Tuning a minibinder against a LiaF-like C-terminal domain

The chemical problem at this site is how to cover a surface that mixes grease with charge. The target, the cell wall-active antibiotics response LiaF-like C-terminal domain-containing protein from a Chloroflexota bacterium, presents strands and loops where valine, leucine and methionine lie near acidic side chains. Burying nonpolar groups generally pays, while burying polar ones costs energy unless they find new partners.

Target sequence: MEVDIDSMAAGWDLDLRNVNVRRLSVEGAVVDLKIQLPISAGETQVDVAAGVANVELVVPGGVSANIEIDSPLGSTQVDPNRFVETQEGFRSIRYSETGHRVDIDVEALSANVTVN

Starting binder, 94 residues: NPSLSFSSSINLNPRDGYPGADASSAEVTNEGEYGNYRLRVIFIFEKEDGELRVRIEIRFEDPDVDEEVEEEIVEELEEFLEERGIPYEIEIEN

The predicted pose of the binder on its target:
Amino acid sequence: MEVDIDSMAAGWDLDLRNVNVRRLSVEGAVVDLKIQLPISAGETQVDVAAGVANVELVVPGGVSANIEIDSPLGSTQVDPNRFVETQEGFRSIRYSETGHRVDIDVEALSANVTVN
Amino acid sequence: NPSLSFSSSINLNPRDGYPGADASSAEVTNEGEYGNYRLRVIFIFEKEDGELRVRIEIRFEDPDVDEEVEEEIVEELEEFLEERGIPYEIEIEN
Repeated sequence: MEVDIDSMAAGWDLDLRNVNVRRLSVEGAVVDLKIQLPISAGETQVDVAAGVANVELVVPGGVSANIEIDSPLGSTQVDPNRFVETQEGFRSIRYSETGHRVDIDVEALSANVTVN
Repeated sequence: NPSLSFSSSINLNPRDGYPGADASSAEVTNEGEYGNYRLRVIFIFEKEDGELRVRIEIRFEDPDVDEEVEEEIVEELEEFLEERGIPYEIEIEN
């Protein structure tokens, strides 16, 4: 399942915990986004491209996440007990390539990203 | 090379509801810090015939901000926008 969202300014609260989604693409000038990521969908790619974004990502237990952020005027908030900093963002401490995983790319002029 | 970071709060309070996909413009004001400097940034987005453009107005609270810091924030924003082909204007107001 692939989902594409494109609007000038919008808020979205997406509960994907029980959804088998392979790709989610969100584009907009001003985006307020909350995503509860899939628990058992295998691999999921999330792409967010915005001018200004507020992004909350909920990563279920047992799911590996890799998060890349390109935002010159932005901030990130992650739990250091669950995620480690990488060169381009953050990754689950116990990242597994053979289990369920999510790959998240956020690009914005200004993004506040929270990973729970 | 000093690492610059920006922390801000985005105020996405929809007045009269969210502007939908049919909206032709959006304006957002962010307040935050770039390095050790507090600033306000106004983003004005316009979409016409499927083409997005942005005007960015930056105002530092501290009148003693280093010119090099002003240049660095502008260069980072310009690089981001030019890589993505987004037309822009950036102004720093002192």

All structures and binding outcomes here are computed predictions, not measurements. Each round makes one mutation in the current lead, which is initially the starting binder.

1. The A23→F variant should bind the target less tightly than the current lead. Binder A23 sits in a loop and just grazes target M8. Phenylalanine rests against both M8 and A9, but elsewhere binder I10 loses target N54 and binder F80 loses target D70. Accommodating the ring may cost more than its extra contact returns, and alanine stays.

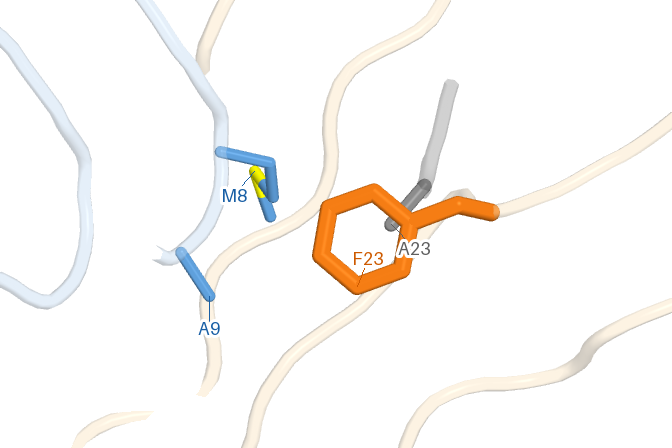
A23→F beside target M8 and A9, with the old side chain in gray, the new one in orange and target residues in blue. Only one of the repeated predictions is pictured each time, with dashes for its possible hydrogen bonds; only those that persist from model to model count as bonds in the text.

2. The binder is changed by F43→L, and what follows for predicted binding is a large impairment. From the binder's second strand, F43 lies against target V52, L109 and S110. Leucine keeps only a light touch on L109, and the pose shifts. It is still hydrophobic, but probably lacks the reach and broad face needed to cover this patch.

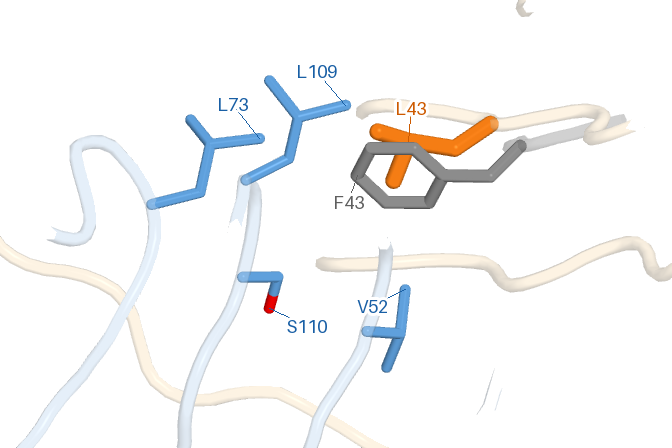
F43→L with target V52, L73, L109 and S110.

3. With F45→K, predicted affinity is greatly diminished versus the current lead. Binder F45, also on the second strand, contacts target A29, V30, G51, V52 and L109. The lysine variant cannot be placed reliably, so its contacts are unknown. The likely trouble is that this nonpolar patch offers nothing to compensate a buried charge.

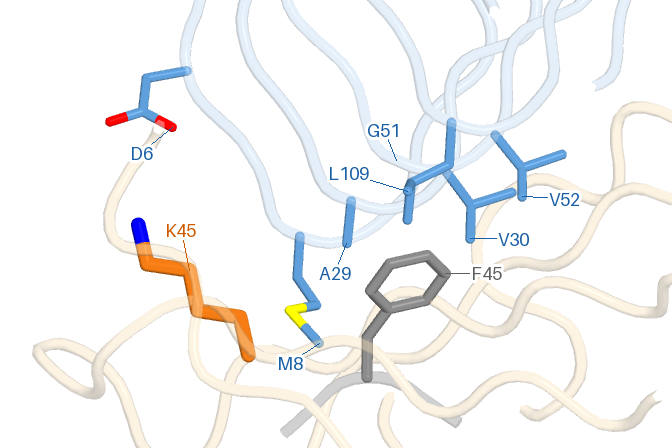
F45→K laid onto the earlier design's pose, with target residues including A29, V30, G51, V52 and L109.

4. The F43→M variant is expected to bind less tightly than the current lead. Methionine holds on to target L109 but gives up the ring's contacts with V52 and S110, and binder L52 comes off target M8. The penalty is smaller than with leucine, perhaps because a longer, flexible chain settles better against L109. Neither replaces the phenylalanine.

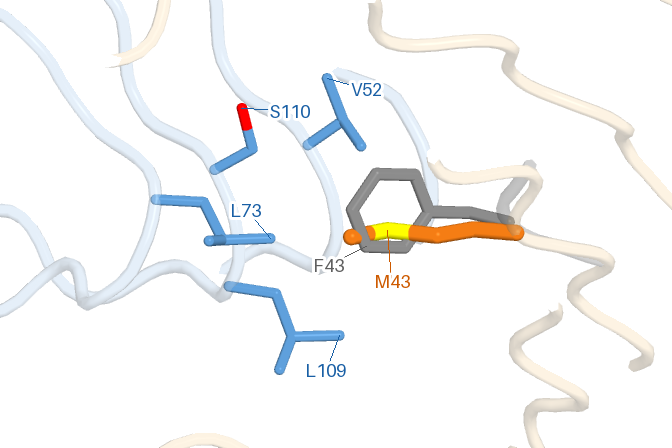
F43→M with target V52, L73, L109 and S110.

5. The mutation S25→L has no net effect on predicted binding. Serine and leucine alike only brush target M8 from the binder's first strand. The pose does move: among other changes, binder P14 meets target W12 and binder R15 gains a backbone hydrogen bond with target G11, while binder F6 and V41 leave target L73. These changes may cancel, and serine is kept.

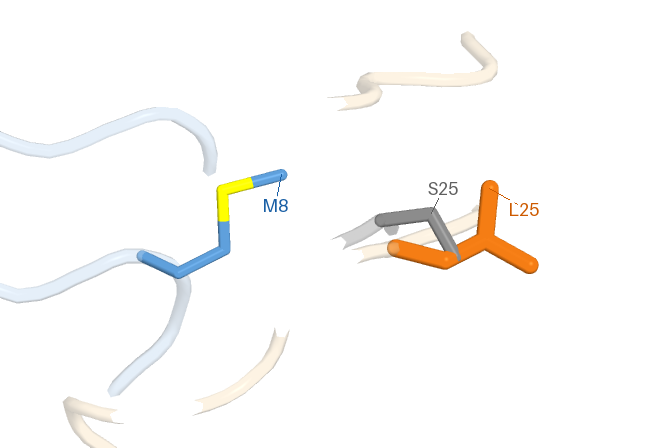
S25→L next to target M8.

6. For R84→A, computed affinity falls far below that of the current lead. R84, on the binder's helix, forms salt bridges with target D70 and E107. Alanine instead nestles against target P72 and L109, and the hydrogen bond from binder N30 to target S110 also disappears. The new nonpolar contacts apparently cannot make up for the lost charge pairing.

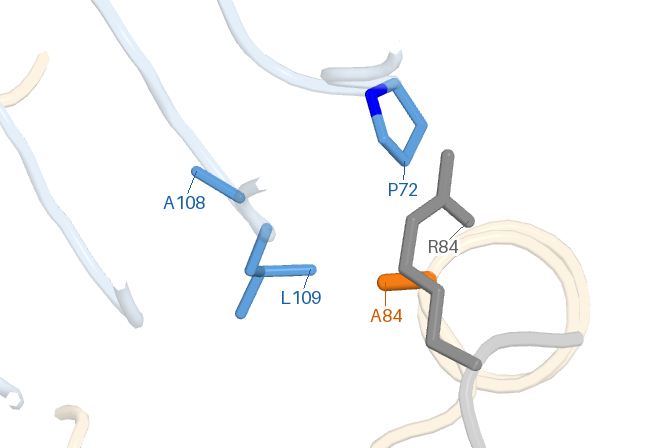
R84→A with target P72, A108 and L109, the old binder laid onto the new pose.

7. The G32→S variant should bind more tightly than the current lead. Binder G32, on the first strand, has no stable target contact, and serine only skims target L73, so local contact explains little. The pose shifts: binder I10 trades target N54 for M1, L16 and V19, while binder F6 and V41 release target L73. Serine generally suits a strand better than glycine and may steady this one. G32→S is carried forward.

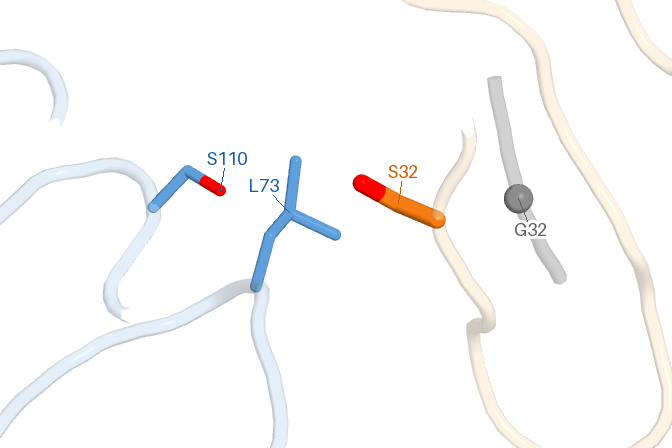
G32→S with target L73 and S110.

8. The binder is changed by A21→P, and the predicted result is enhanced binding. In a binder loop, A21 touches target S7 and hydrogen-bonds to it through the backbone. Proline still touches S7, but its backbone now bonds to that of target M8, while binder L12 loses target V3. Proline restricts backbone rotation, so it may hold the loop in a shape suited to this pairing. The current lead now carries A21→P and G32→S.

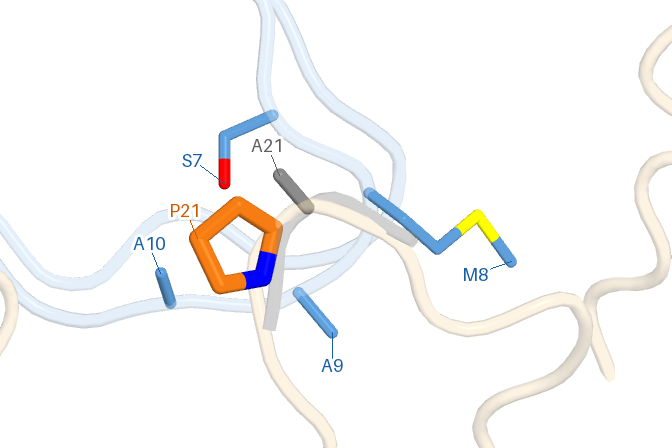
A21→P alongside target S7, M8, A9 and A10.

9. With V28→T, modelled affinity is diminished versus the current lead. Binder V28, on the first strand, leans on target V30, and threonine contacts both V30 and V52. The two side chains have similar shapes, but threonine swaps a methyl for a hydroxyl. Stripping water from that hydroxyl beside nonpolar valines plausibly outweighs the added contact.

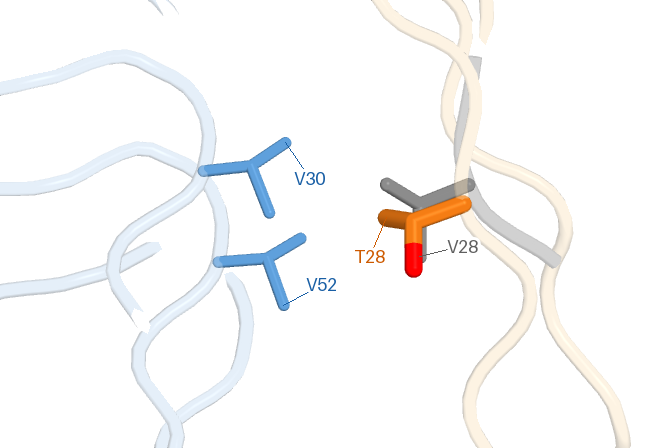
V28→T with target V30 and V52.

10. The S5→N variant should bind about as well as the current lead. Neither side chain makes lasting contact with the target from this binder loop, so exchanging one small polar residue for another presumably leaves the interface alone. Serine stays.

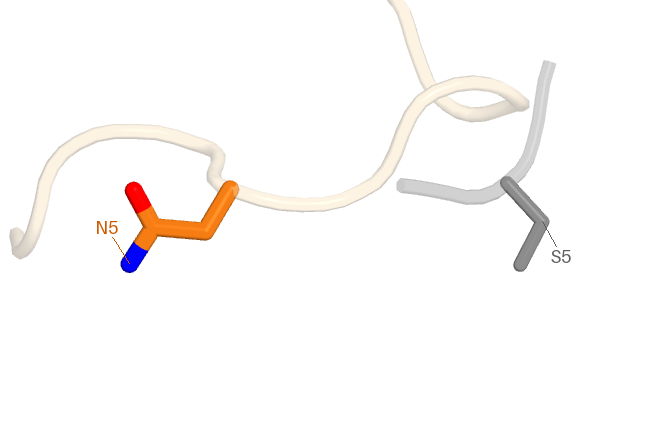
S5→N, the old binder laid onto the new pose, with no target residue close enough to draw.

11. The mutation Y18→M brings a severe impairment of predicted binding. Binder Y18 reaches from a loop to lie against target A10, G11 and D32, and hydrogen-bonds to D32. Methionine contacts A10, V30 and D32 but has no hydroxyl to make that bond. Nearby, binder R15 loses its salt bridge with target D13 and its hydrogen bond to the backbone of target W12. This suggests that tyrosine also helps position its neighbours.

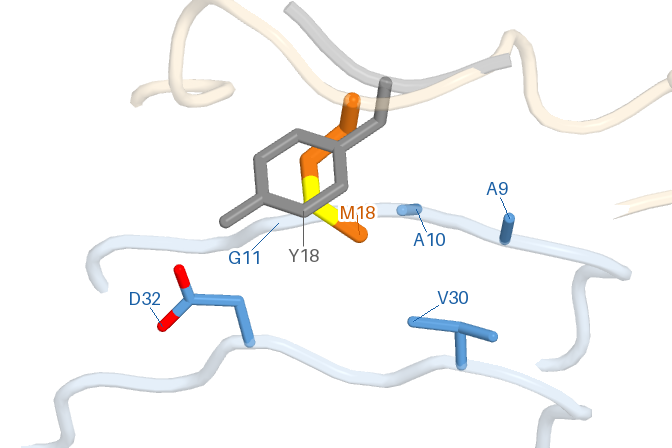
Y18→M with target A9, A10, G11, V30 and D32.

12. For N13→K, predicted affinity is lower than that of the current lead. Both residues make only glancing contact with target W12 from a binder loop. Elsewhere, binder S8 picks up target M1 and binder I56 loses target L109. These contacts do not clearly explain the decline, and asparagine is kept.

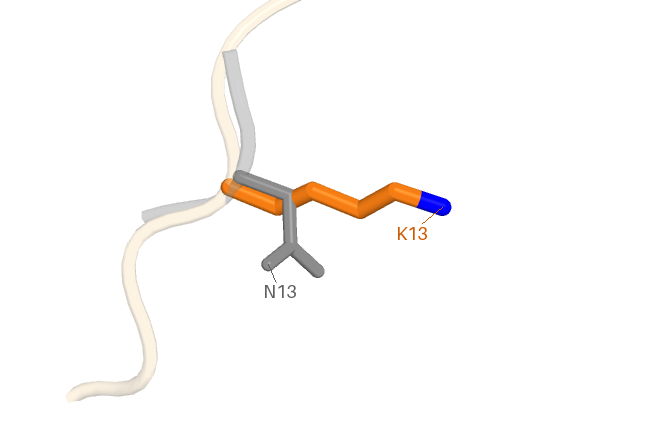
N13→K, with no target residue near enough to be shown.

13. The S25→H variant is expected to bind about as tightly as the current lead. Histidine, like serine, scarcely reaches target M8, and a new contact between binder L52 and target A29 brings no evident benefit. Together with the leucine result, this suggests a tolerant position on the rim of the interface. The lead is unchanged.

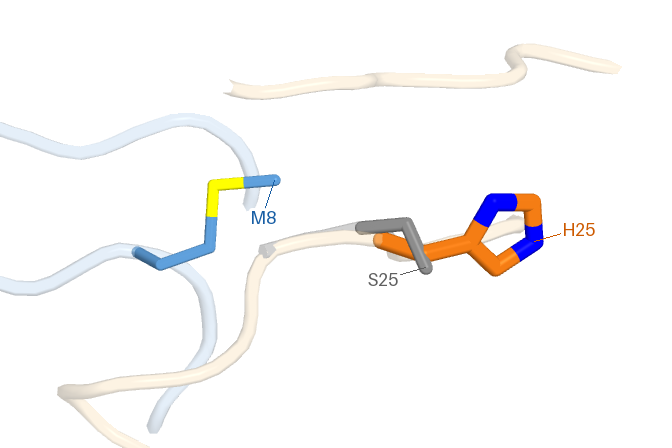
S25→H next to target M8.

14. The binder is changed by P21→D, and what follows is impaired binding in the prediction. Aspartate hydrogen-bonds to target S7 but loses proline's snug contact there and the backbone bond with target M8. Alanine lacks that M8 bond too, which supports the idea that proline helps by shaping the loop. P21 stays.

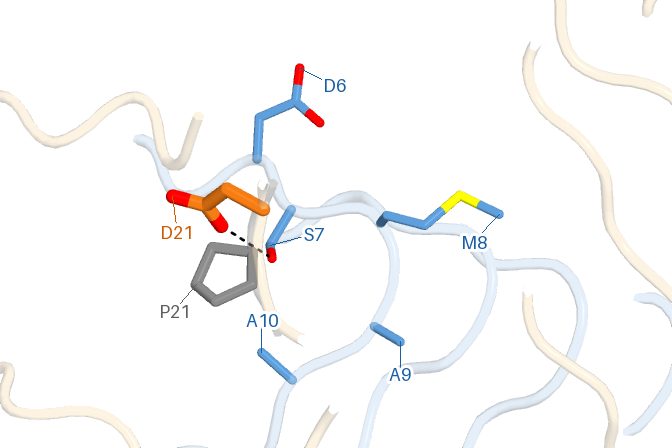
P21→D alongside target D6, S7, M8, A9 and A10.

15. With Y18→V, computed affinity is sharply diminished versus the current lead. Valine keeps none of tyrosine's contacts with target A10, G11 and D32, and finds no steady replacement. The pose shifts, and binder R15 loses its hydrogen bonds to the target backbone at G11 and W12. As with methionine, a simply hydrophobic side chain seems unable to do the work of the ring and its hydroxyl.

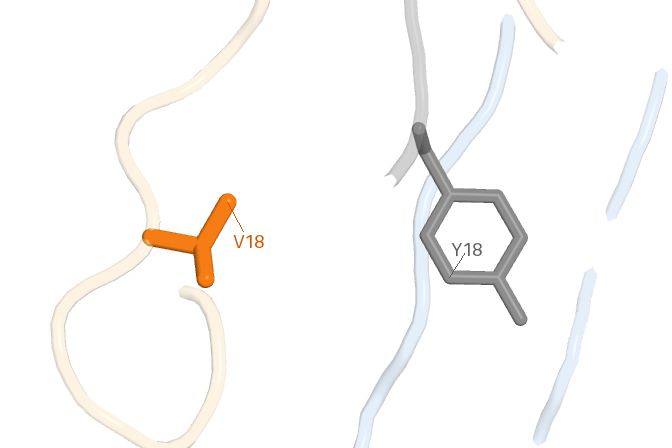
Y18→V, the old binder laid onto the new pose, with no target residue within drawing range.

16. The P2→L variant should bind as well as the current lead, or nearly so. This loop position near the binder's N terminus has no persistent target contact with either residue, which probably accounts for the indifference. The mutation is not carried forward.

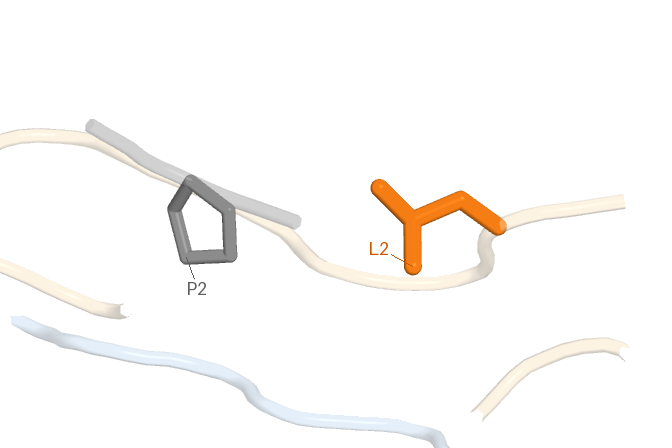
P2→L, the old binder laid onto the new pose, with no target residue close enough to appear.

The best design overall is the one from round 8, combining G32→S with A21→P. It is predicted to bind far better than the starting binder, and its interface is modelled with confidence.

Final sequence: NPSLSFSSSINLNPRDGYPGPDASSAEVTNESEYGNYRLRVIFIFEKEDGELRVRIEIRFEDPDVDEEVEEEIVEELEEFLEERGIPYEIEIEN

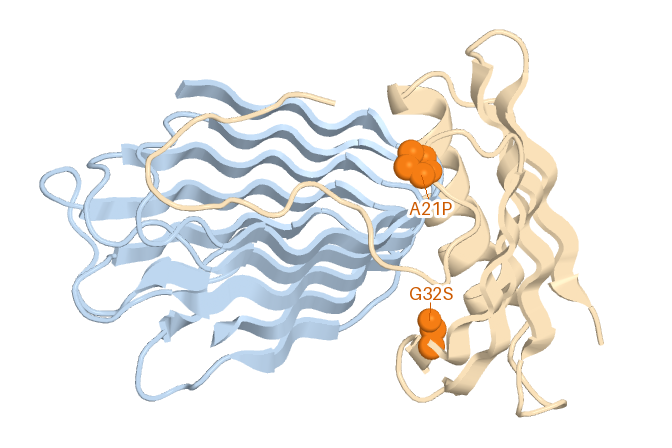
The whole final complex, with the target in pale blue, the binder in pale orange and the side chains of binder P21 and S32 as orange spheres.

So what does this target want from a binder? The predictions favor an aromatic centre, with binder F43 and F45 covering the nonpolar patch around target V52 and L109, and a nonpolar V28 against target V30. The binder's helix extends that cover, with F80 over target P72 and L109, although F80 is not tested by mutation. Beside it, the predictions favor a positive side chain at binder position 84 to pair with target D70 and E107.

They also favor a loop that meets the target's polar groups. Binder Y18 hydrogen-bonds to target D32, binder R15 forms salt bridges with target D13 and D32, and the backbones of binder R15, G20 and P21 pair with target G11, A9 and M8, respectively. Proline is preferred to alanine or aspartate at binder position 21, and serine to glycine at strand position 32. Binder positions 2, 5 and 25 tolerate the mutations tried.

The largest predicted penalties come from putting lysine at binder position 45, shrinking F43 to leucine, replacing Y18 or cutting R84 back to alanine. Methionine at binder position 43, threonine at 28, phenylalanine at 23 and lysine at 13 are also disfavored. Avoid judging a mutation by added contact alone: F23 and T28 each touch more of the target than the residues they replace, yet both are predicted to weaken binding.